What a nanobody needs at a polar surface of a DsrE family protein

The site on this DsrE family protein from Micrococcaceae is made largely of loops, with many charged side chains and few hydrophobic ones. Such groups are comfortable in water, so a binder has to replace whatever solvation it takes away. The binder here was a 114-residue nanobody, and a script chose its mutations. All structures and effects on binding below came from prediction, with nothing measured at the bench.

Target sequence: MELSDRETGGTSSEPETRIDVAARTDDALPGLVMHGFGPDSGTWLAGVLRSAGNSRRALGPDRRVEVVVQGFGVRLLRSGIGNESALDGALSQDIHVLACRNSMTHAAVQTDELHRGVETVDAAVAHLARRQWEGWAYVRL

Starting nanobody: QVQLVESGGGLVQAEGSLRLSCLVSGDISYDYSMGWYRQAPGKQREFVARIFDNGYGVYADSVRGRFTISKDNSKKTLYLQMGSLQPEDTAVYYCRLTSWYDYWGQGTQVTVSS

Computed backbone of the complex, before any changes:
């Protein structure tokens, strides 16, 4: 819900009741958001997750790393289909894996089918846009 | 507004245990995950553990098997049970809540003496 009208990121011109007291916004660095948009088969997701891991190590721990999966590829995020090791590896490196709920609807994927630790966003494009407005780097793989 | 307040840090001998708590105040209207991070003197902040809204927890390799993350939704409290503590676990431990926004607590010091 919280969009650009609420002064996201650094300090705000809003009254002293703004949340920057509880949120250490001066400590927040823009991260990397990686966009995976591919079919419901193949090895491309494992490749994206491997690149995210490489990026985590190269960029350091203070840069957040997100992988947003859009399209029928969200089916590859389900438990029991062979990507568990790659997903667990990314999660243990503090990489967030996000499935587009609109894509899940089109691909007939229910939330309870997702591998444990996979999160969701309403619309991948909106999330990607918001991250870029916040200064995040965007990479399509 | 969301506010995170850590407690439970302190001095403990090697092989000892501590439980950290993080009280969440305010309303959270989005799906979220919570986690613990730590920063030792002269080192970069590192991931320790994260728990998702569905209760699933993930751990950094360095703490797997020794630390347990949990939460009590009724108390809006995140916990980190730390066992088999070693001097290299000495750090300031930070609570983090990640949703649409990223929130951090002030940190609590854990010192493990040999």
């Amino acid at each position: 819900m919280e969009l650009s009208d609420r002064e996201t990121g650094g300090t705000s011109s809003e009254p002293e009741t703004r949340i920057d007291v509880a949120a250490r916004t001066d400590d927040a660095l823009p991260g990397l958001v990686m966009h995976g948009f591919g079919p419901d088969s193949g090895t491309w997701l494992a490749g994206v997750l491997r690149s995210a891991g490489n990026s985590r190590r190269a960029l350091g721990p203070d840069r957040r790393v997100e992988v947003v999966v859009q399209g029928f590829g969200v089916r590859l995020l389900r438990s029991g289909i062979g990507n568990e090791s790659a997903l667990d590896g990314a999660l243990s490196q503090d990489i967030h894996v996000l499935a587009c709920r609109n894509s899940m609807t089109h691909a007939a994927v229910q939330t309870d089918e997702l591998h444990r630790g996979v999160e969701t966003v309403d619309a991948a494009v909106a999330h990607l846009a918001r991250r870029q407005w916040e200064g995040w780097a965007y990479v399509r793989l | 507004q969301v506010q995170l307040v850590e407690s439970g840090g302190g001095l403990v001998q090697a092989e000892g245990s501590l439980r950290l708590s993080c009280l969440v105040s305010g309303d959270i209207s989005y799906d979220y995950s919570m986690g613990w991070y730590r920063q030792a003197p002269g080192k970069q902040r590192e991931f320790v553990a994260r728990i998702f809204d569905n209760g699933y927890g993930v751990y950094a390799d360095s703490v797997r098997g020794r630390f347990t993350i949990s939460k009590d939704n009724s108390k809006k409290t995140l916990y980190l049970q730390m066992g088999s503590l070693q001097p290299e676990d000495t750090a300031v431990y930070y609570c983090r809540l990640t949703s649409w926004y990223d929130y951090w607590g002030q940190g609590t010091q854990v010192t493990v003496s040999s």

Residues are numbered sequentially along each chain, without an antibody numbering scheme. Mutations always refer to the nanobody.

1. The first step was Ser99Asn in CDR3. The starting nanobody could not be placed reliably on the target, so Ser99 had no assignable partners. There was reason to expect stronger binding from the mutation, and it was kept. Asn99 made no lasting contact with the target, which left the gain unexplained.

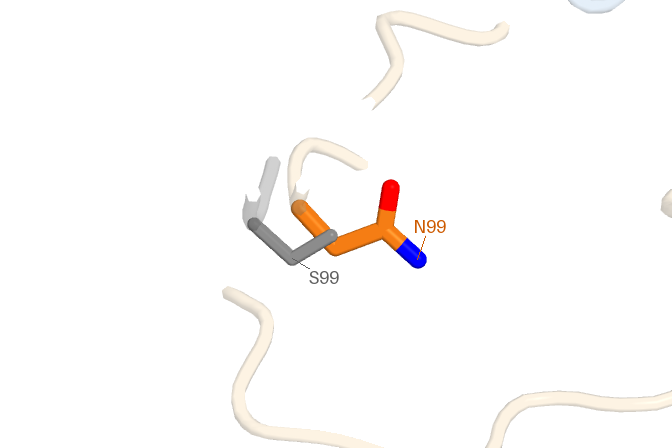
Ser99Asn, with no target residue near enough to draw; close-ups show the old side chain in gray, the new in orange and target residues in blue. Dashes in these pictures mark polar contacts in a single prediction; the text goes by what most predictions agree on, which may be fewer bonds.

2. Asp31Ser/Trp100Arg changed a residue each in CDR1 and CDR3, neither in steady contact with the target. The modeled complex suggested tighter binding than for the best design so far, and both were carried forward. The new residues found no steady partners either. The pair made the nanobody more positive, which might suit the site's carboxylates, but the contacts offered no direct explanation.

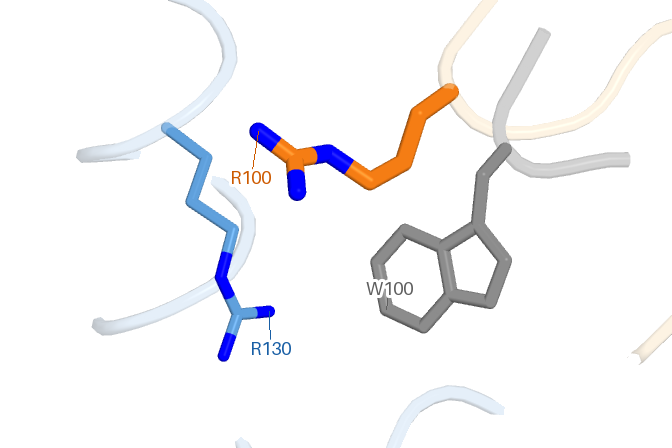
Trp100Arg, with target Arg130.

3. Next came Arg50Gln/Tyr56Arg/Val58Ile/Tyr101Arg. In CDR2, Arg50 formed a salt bridge with target Asp94, hydrogen-bonded to the Ile95 backbone and to His96, and lay against His96. Tyr56 rested on target Arg116 and Gly117, Val58 met target Leu91, and Tyr101 in CDR3 grazed target Thr25. Computationally, this variant bound far less favorably than the best design so far and was dropped. It had no reliable placement. Glutamine cannot form the salt bridge, and Arg56 would put a positive charge beside target Arg116, so either could have contributed.

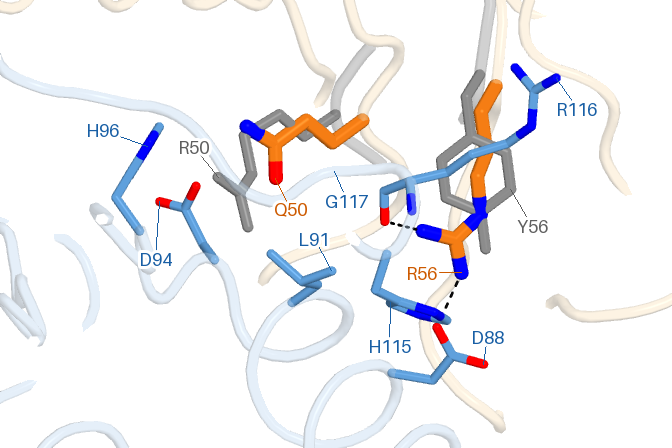
Tyr56Arg and Arg50Gln, with target residues including Asp94, His96, Arg116 and Gly117.

4. Arg50Leu/Tyr101Leu replaced the same arginine, bound to target Asp94, Ile95 and His96, and the tyrosine at the edge of target Thr25. Much weaker binding was predicted, and the pair was set aside. The model again found no convincing arrangement. Leucine offers nothing to a carboxylate, and since Tyr101 contributed little contact, position 50 was the likelier cause.

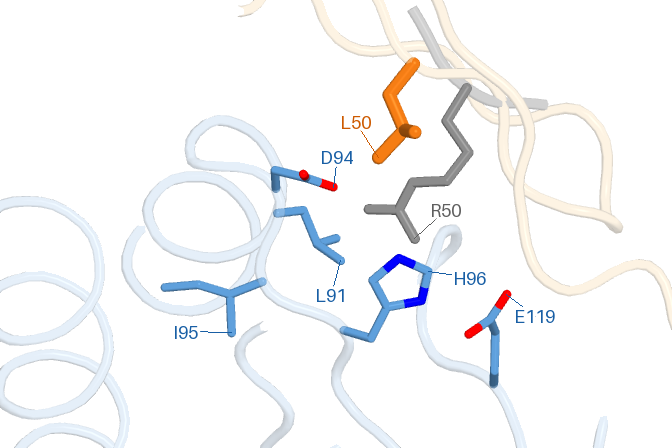
Arg50Leu, with target Leu91, Asp94, Ile95, His96 and Glu119.

5. Arg50Tyr/Tyr103His put an aromatic ring in place of the partner of target Asp94 and His96, and changed a CDR3 tyrosine that brushed target Arg24. The model suggested greatly loosened binding, with no dependable pose, and neither mutation was kept. Tyrosine can stack and donate a hydrogen bond, but probably could not substitute for the charge and flexible reach of arginine.

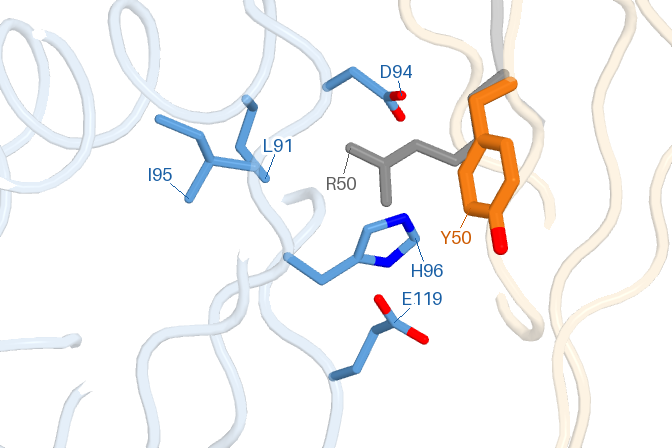
Arg50Tyr, with target Leu91, Asp94, Ile95, His96 and Glu119.

6. Arg50Leu/Tyr59Asn combined leucine at the position facing target Asp94 and His96 with a change to a CDR2 tyrosine that only skimmed target Ser92. Computed binding was far poorer, no pose could be trusted, and the variant was discarded. Steps 3 to 6 differed in their accompanying mutations but all removed Arg50, which pointed to that residue as an anchor.

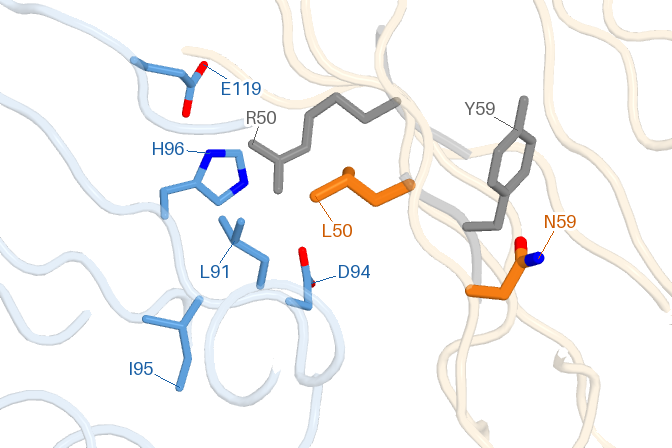
Arg50Leu and Tyr59Asn, with target residues including Leu91, Asp94 and His96.

7. In Met34Leu/Phe52Tyr, the CDR1 methionine had no steady target contact, while Phe52 in CDR2 lay against target Gly117 and Glu119. The pair was expected to strengthen binding and became part of the best design so far. Tyr52 kept that packing and added a hydrogen bond to the Gly117 backbone. The pose shifted, letting nanobody Tyr32 hydrogen-bond to target Glu66 and lean on His96. These contacts may explain the gain, though Leu34, still away from the target, could have helped indirectly.

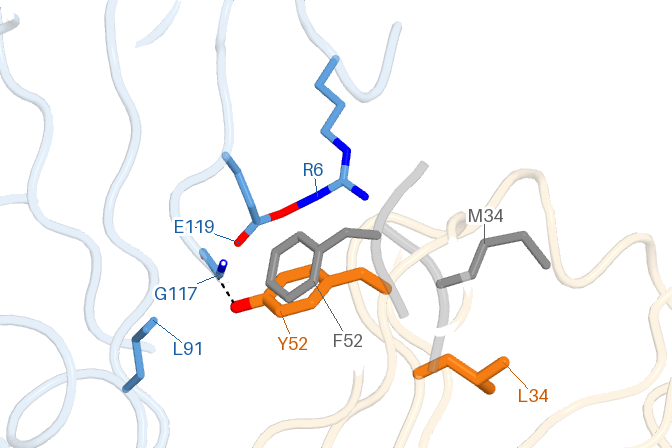
Phe52Tyr and Met34Leu, with target Arg6, Leu91, Gly117 and Glu119.

8. Asp102Ser altered a CDR3 residue in marginal contact with target Thr25. The modeled complex indicated looser binding, so Asp102 stayed. Ser102 settled against target Asp27, but the pose moved, and both the Tyr32 contacts and the Tyr52 hydrogen bond from step 7 disappeared. The local gain apparently did not cover the losses elsewhere.

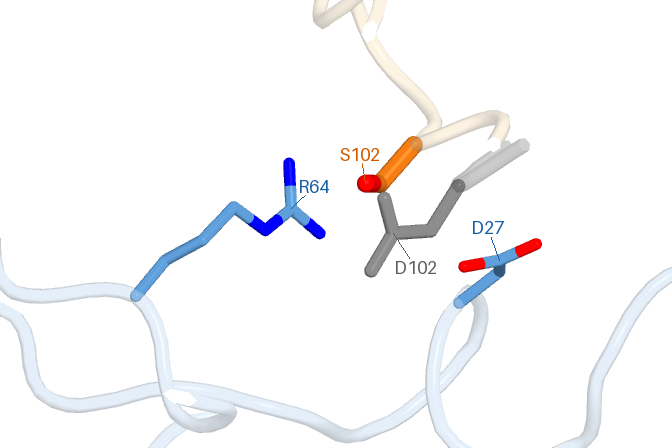
Asp102Ser, with target Asp27 and Arg64.

9. Tyr56Arg/Arg100Tyr replaced the ring resting on target Arg116 and Gly117, along with an arginine that had no steady partner. In the calculation the variant bound far less well, could not be docked with confidence, and was rejected. Arg50 was intact here, so this supported the suspicion that Arg56 sits badly beside target Arg116, although Tyr100 may have shared the blame.

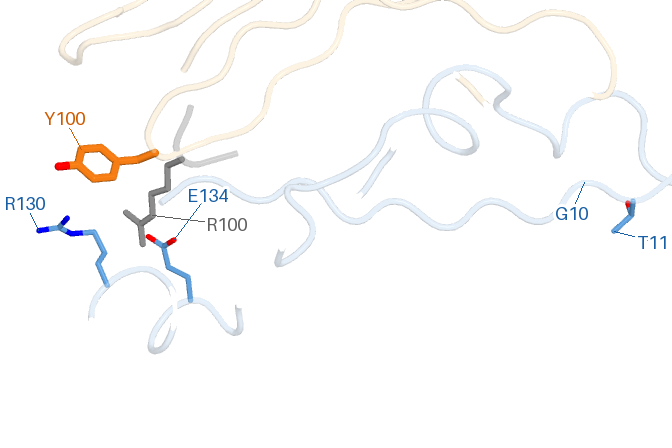
Arg100Tyr, with target Gly10, Thr11, Arg130 and Glu134.

10. Tyr32Ala/Arg50Ile/Tyr52Val/Arg96Lys involved all three CDRs. Tyr32 contacted target Glu66 and His96, Arg50 held target Asp94, Ile95 and His96, and Tyr52 met target Gly117 and Glu119. Nanobody Arg96 hydrogen-bonded to the backbone of target Asp62, close to the like charge of Arg64. There was reason to expect much weaker binding, and the set was dropped. No credible pose remained, and with so many interactions disturbed together, no single mutation could be blamed.

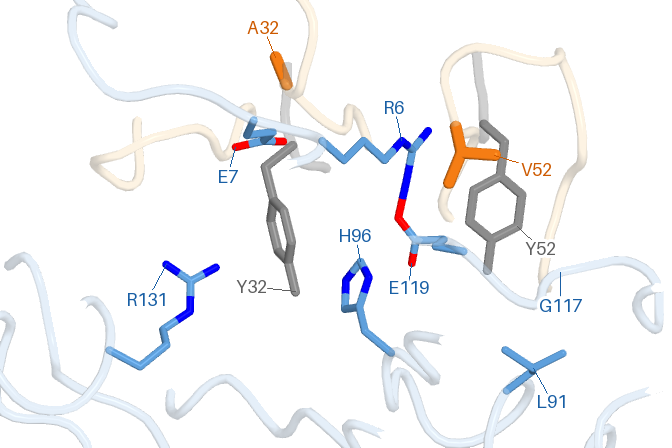
Tyr32Ala and Tyr52Val in superposed models, with target residues including His96, Gly117 and Glu119.

11. Ile28Thr/Ser29Thr/Tyr30Gly/Tyr52Leu changed three CDR1 residues without steady target contacts, plus the tyrosine that lay against target Gly117 and Glu119 and hydrogen-bonded to the Gly117 backbone. The model suggested tighter binding, and all four were carried forward. Leu52 kept the packing without the hydrogen bond, and the new CDR1 residues stayed clear of the target. In the shifted pose Tyr32 lost its contacts, while Arg50 regained a hydrogen bond to target His96 and added a salt bridge to Glu119. The smaller leucine may have made room for this, but an effect of the altered CDR1 could not be excluded.

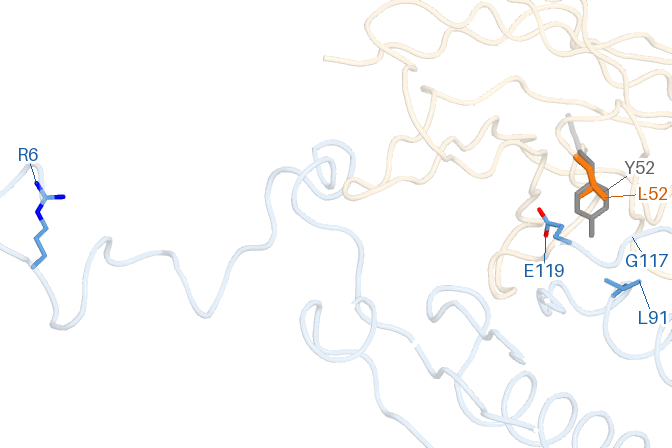
Tyr52Leu, with target Arg6, Leu91, Gly117 and Glu119.

12. Arg100Asn changed a residue that by now formed a salt bridge with target Asp27 and a backbone-to-backbone hydrogen bond with Ala28. Computationally, the variant bound about as well as the best design so far, which therefore kept Arg100. The pose shifted and the salt bridge went, but Asn100 preserved the backbone bond. The ion pair was apparently dispensable, as solvent-exposed ones often are.

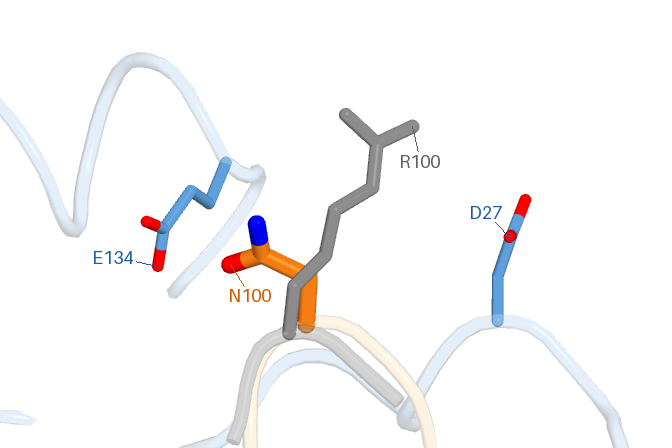
Arg100Asn, with target Asp27 and Glu134.

13. In Gly55Asp/Gly57Thr/Thr98Leu/Arg100Asp, the two CDR2 glycines had no steady partners, Thr98 in CDR3 lay against target Arg64, and Arg100 held target Asp27 and Ala28. Binding was predicted to be much weaker, and the mutations were not kept. Asp55 only brushed target Arg116, Leu98 only brushed target His96, and Thr57 and Asp100 had no stable contacts. The pose moved, bringing nanobody Arg96 near target Arg64 and breaking both the salt bridge from Arg50 to target Glu119 and the hydrogen bond from framework Asp61 to target Ser92. Repulsion between Asp100 and target Asp27 was one plausible cause.

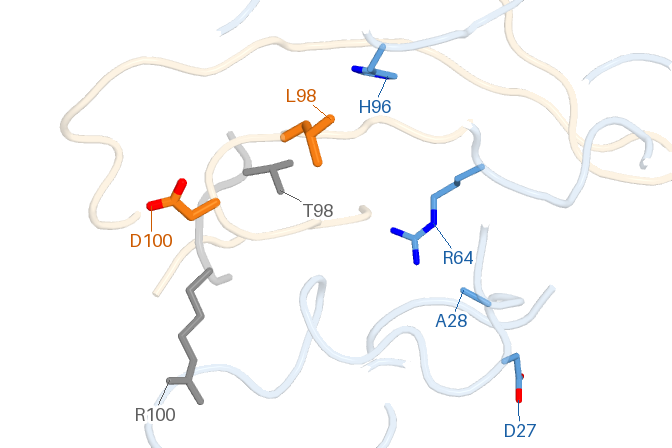
Thr98Leu and Arg100Asp, with target Asp27, Ala28, Arg64 and His96.

14. Leu52Tyr/Gly55Asp/Thr98Leu/Arg100Asp started from Leu52 against target Gly117 and Glu119, an unengaged Gly55, Thr98 against target Arg64, and Arg100 bound to target Asp27 and Ala28. The modeled complex pointed to far looser binding, and this set was also left behind. Tyr52 recovered its bond to the Gly117 backbone, Leu98 still met Arg64, Asp55 found no partner, and Asp100 just reached Asp27. In the shifted pose nanobody Tyr37 and Arg96 contacted target Pro61, and Tyr103 met target Ala23. These additions seemingly could not offset the loss of the Arg100 interactions and of the bridge from Arg50 to target Glu119.

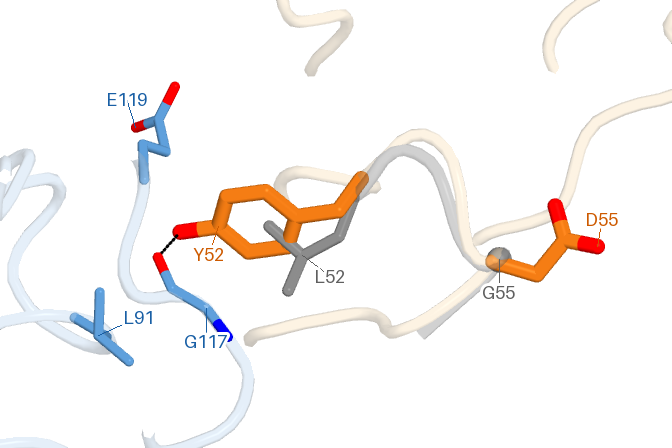
Leu52Tyr and Gly55Asp in superposed models, with target Leu91, Gly117 and Glu119.

15. Arg50Ser/Arg100Lys replaced the arginine engaging target Asp94, Glu119 and His96, and the one engaging target Asp27 and Ala28. Computed binding was far less favorable, with no reliable placement, and the pair was dropped. Lysine keeps the charge at a position that had tolerated even asparagine, so the short, neutral Ser50 was the probable cause.

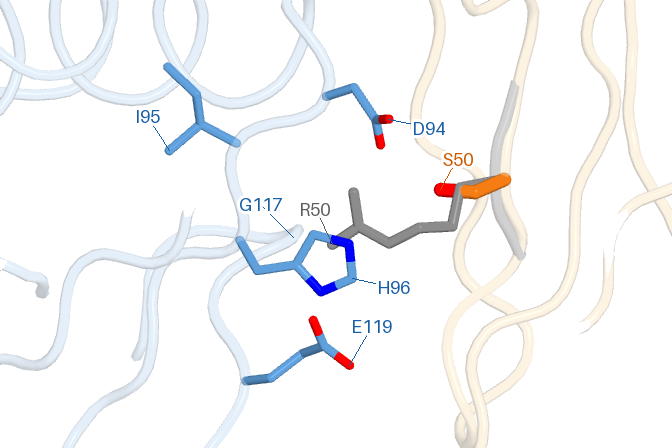
Arg50Ser in superposed models, with target Asp94, Ile95, His96, Gly117 and Glu119.

16. Leu52Tyr/Arg100Asp changed only the leucine against target Gly117 and Glu119 and the arginine at target Asp27 and Ala28. There was reason to expect much weaker binding, and neither was adopted. Tyr52 again bonded to the Gly117 backbone, but Asp100 lost the arginine's contacts and sat near the like charge of target Glu134. Arg50 lost target Glu119, and Asp61 lost target Ser92. Asp100, shared with steps 13 and 14, was the leading suspect, though Tyr52 may have added to the cost.

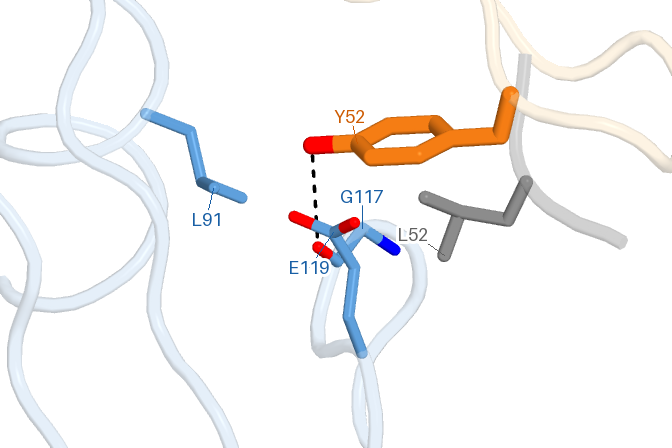
Leu52Tyr, with target Leu91, Gly117 and Glu119.

The best design overall came from step 11 and carried Ile28Thr/Ser29Thr/Tyr30Gly/Asp31Ser/Met34Leu/Phe52Leu/Ser99Asn/Trp100Arg relative to the start. It was predicted to bind far better than the starting nanobody, through a confidently modeled interface.

Final nanobody: QVQLVESGGGLVQAEGSLRLSCLVSGDTTGSYSLGWYRQAPGKQREFVARILDNGYGVYADSVRGRFTISKDNSKKTLYLQMGSLQPEDTAVYYCRLTNRYDYWGQGTQVTVSS

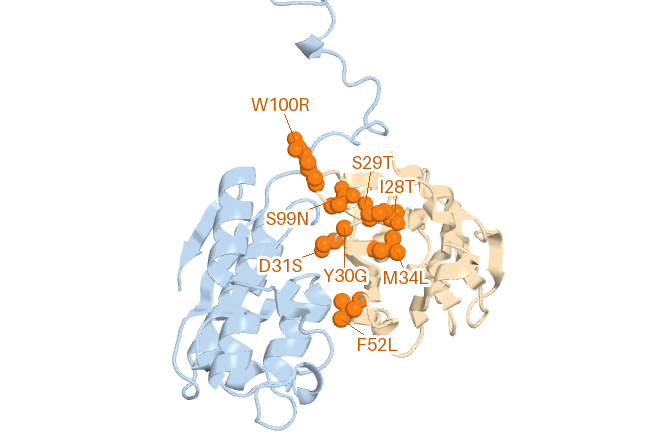
The final complex, with the target in pale blue, the nanobody in pale orange and side chains that differ from the start as orange spheres.

Above all, the predictions favored arginine at nanobody position 50, pairing with target Asp94 and Glu119 and engaging His96. Every variant without it lost a reliable pose, although it was never mutated alone. Around it they favored uncharged packing residues: Leu52 against target Gly117 and Glu119, Tyr56 against target Arg116 and Gly117, and Val58 against target Leu91. The framework contributed too, with Tyr37 hydrogen-bonded to target Asp94, Asp61 hydrogen-bonded to target Ser92, Phe47 against both of those target residues, and Gln44 against target Pro61.

In CDR3, the favored design set Thr98 against target Arg64 and laid Tyr101, Asp102 and Tyr103 along the target loop from Thr25 to Ala28. Position 100 accepted arginine or asparagine, each with a backbone hydrogen bond to target Ala28. The predictions argued against a neutral residue at 50, serine at 102 and, on the evidence of combined mutations, arginine at 56 or aspartate at 100, both of which bring like charges together.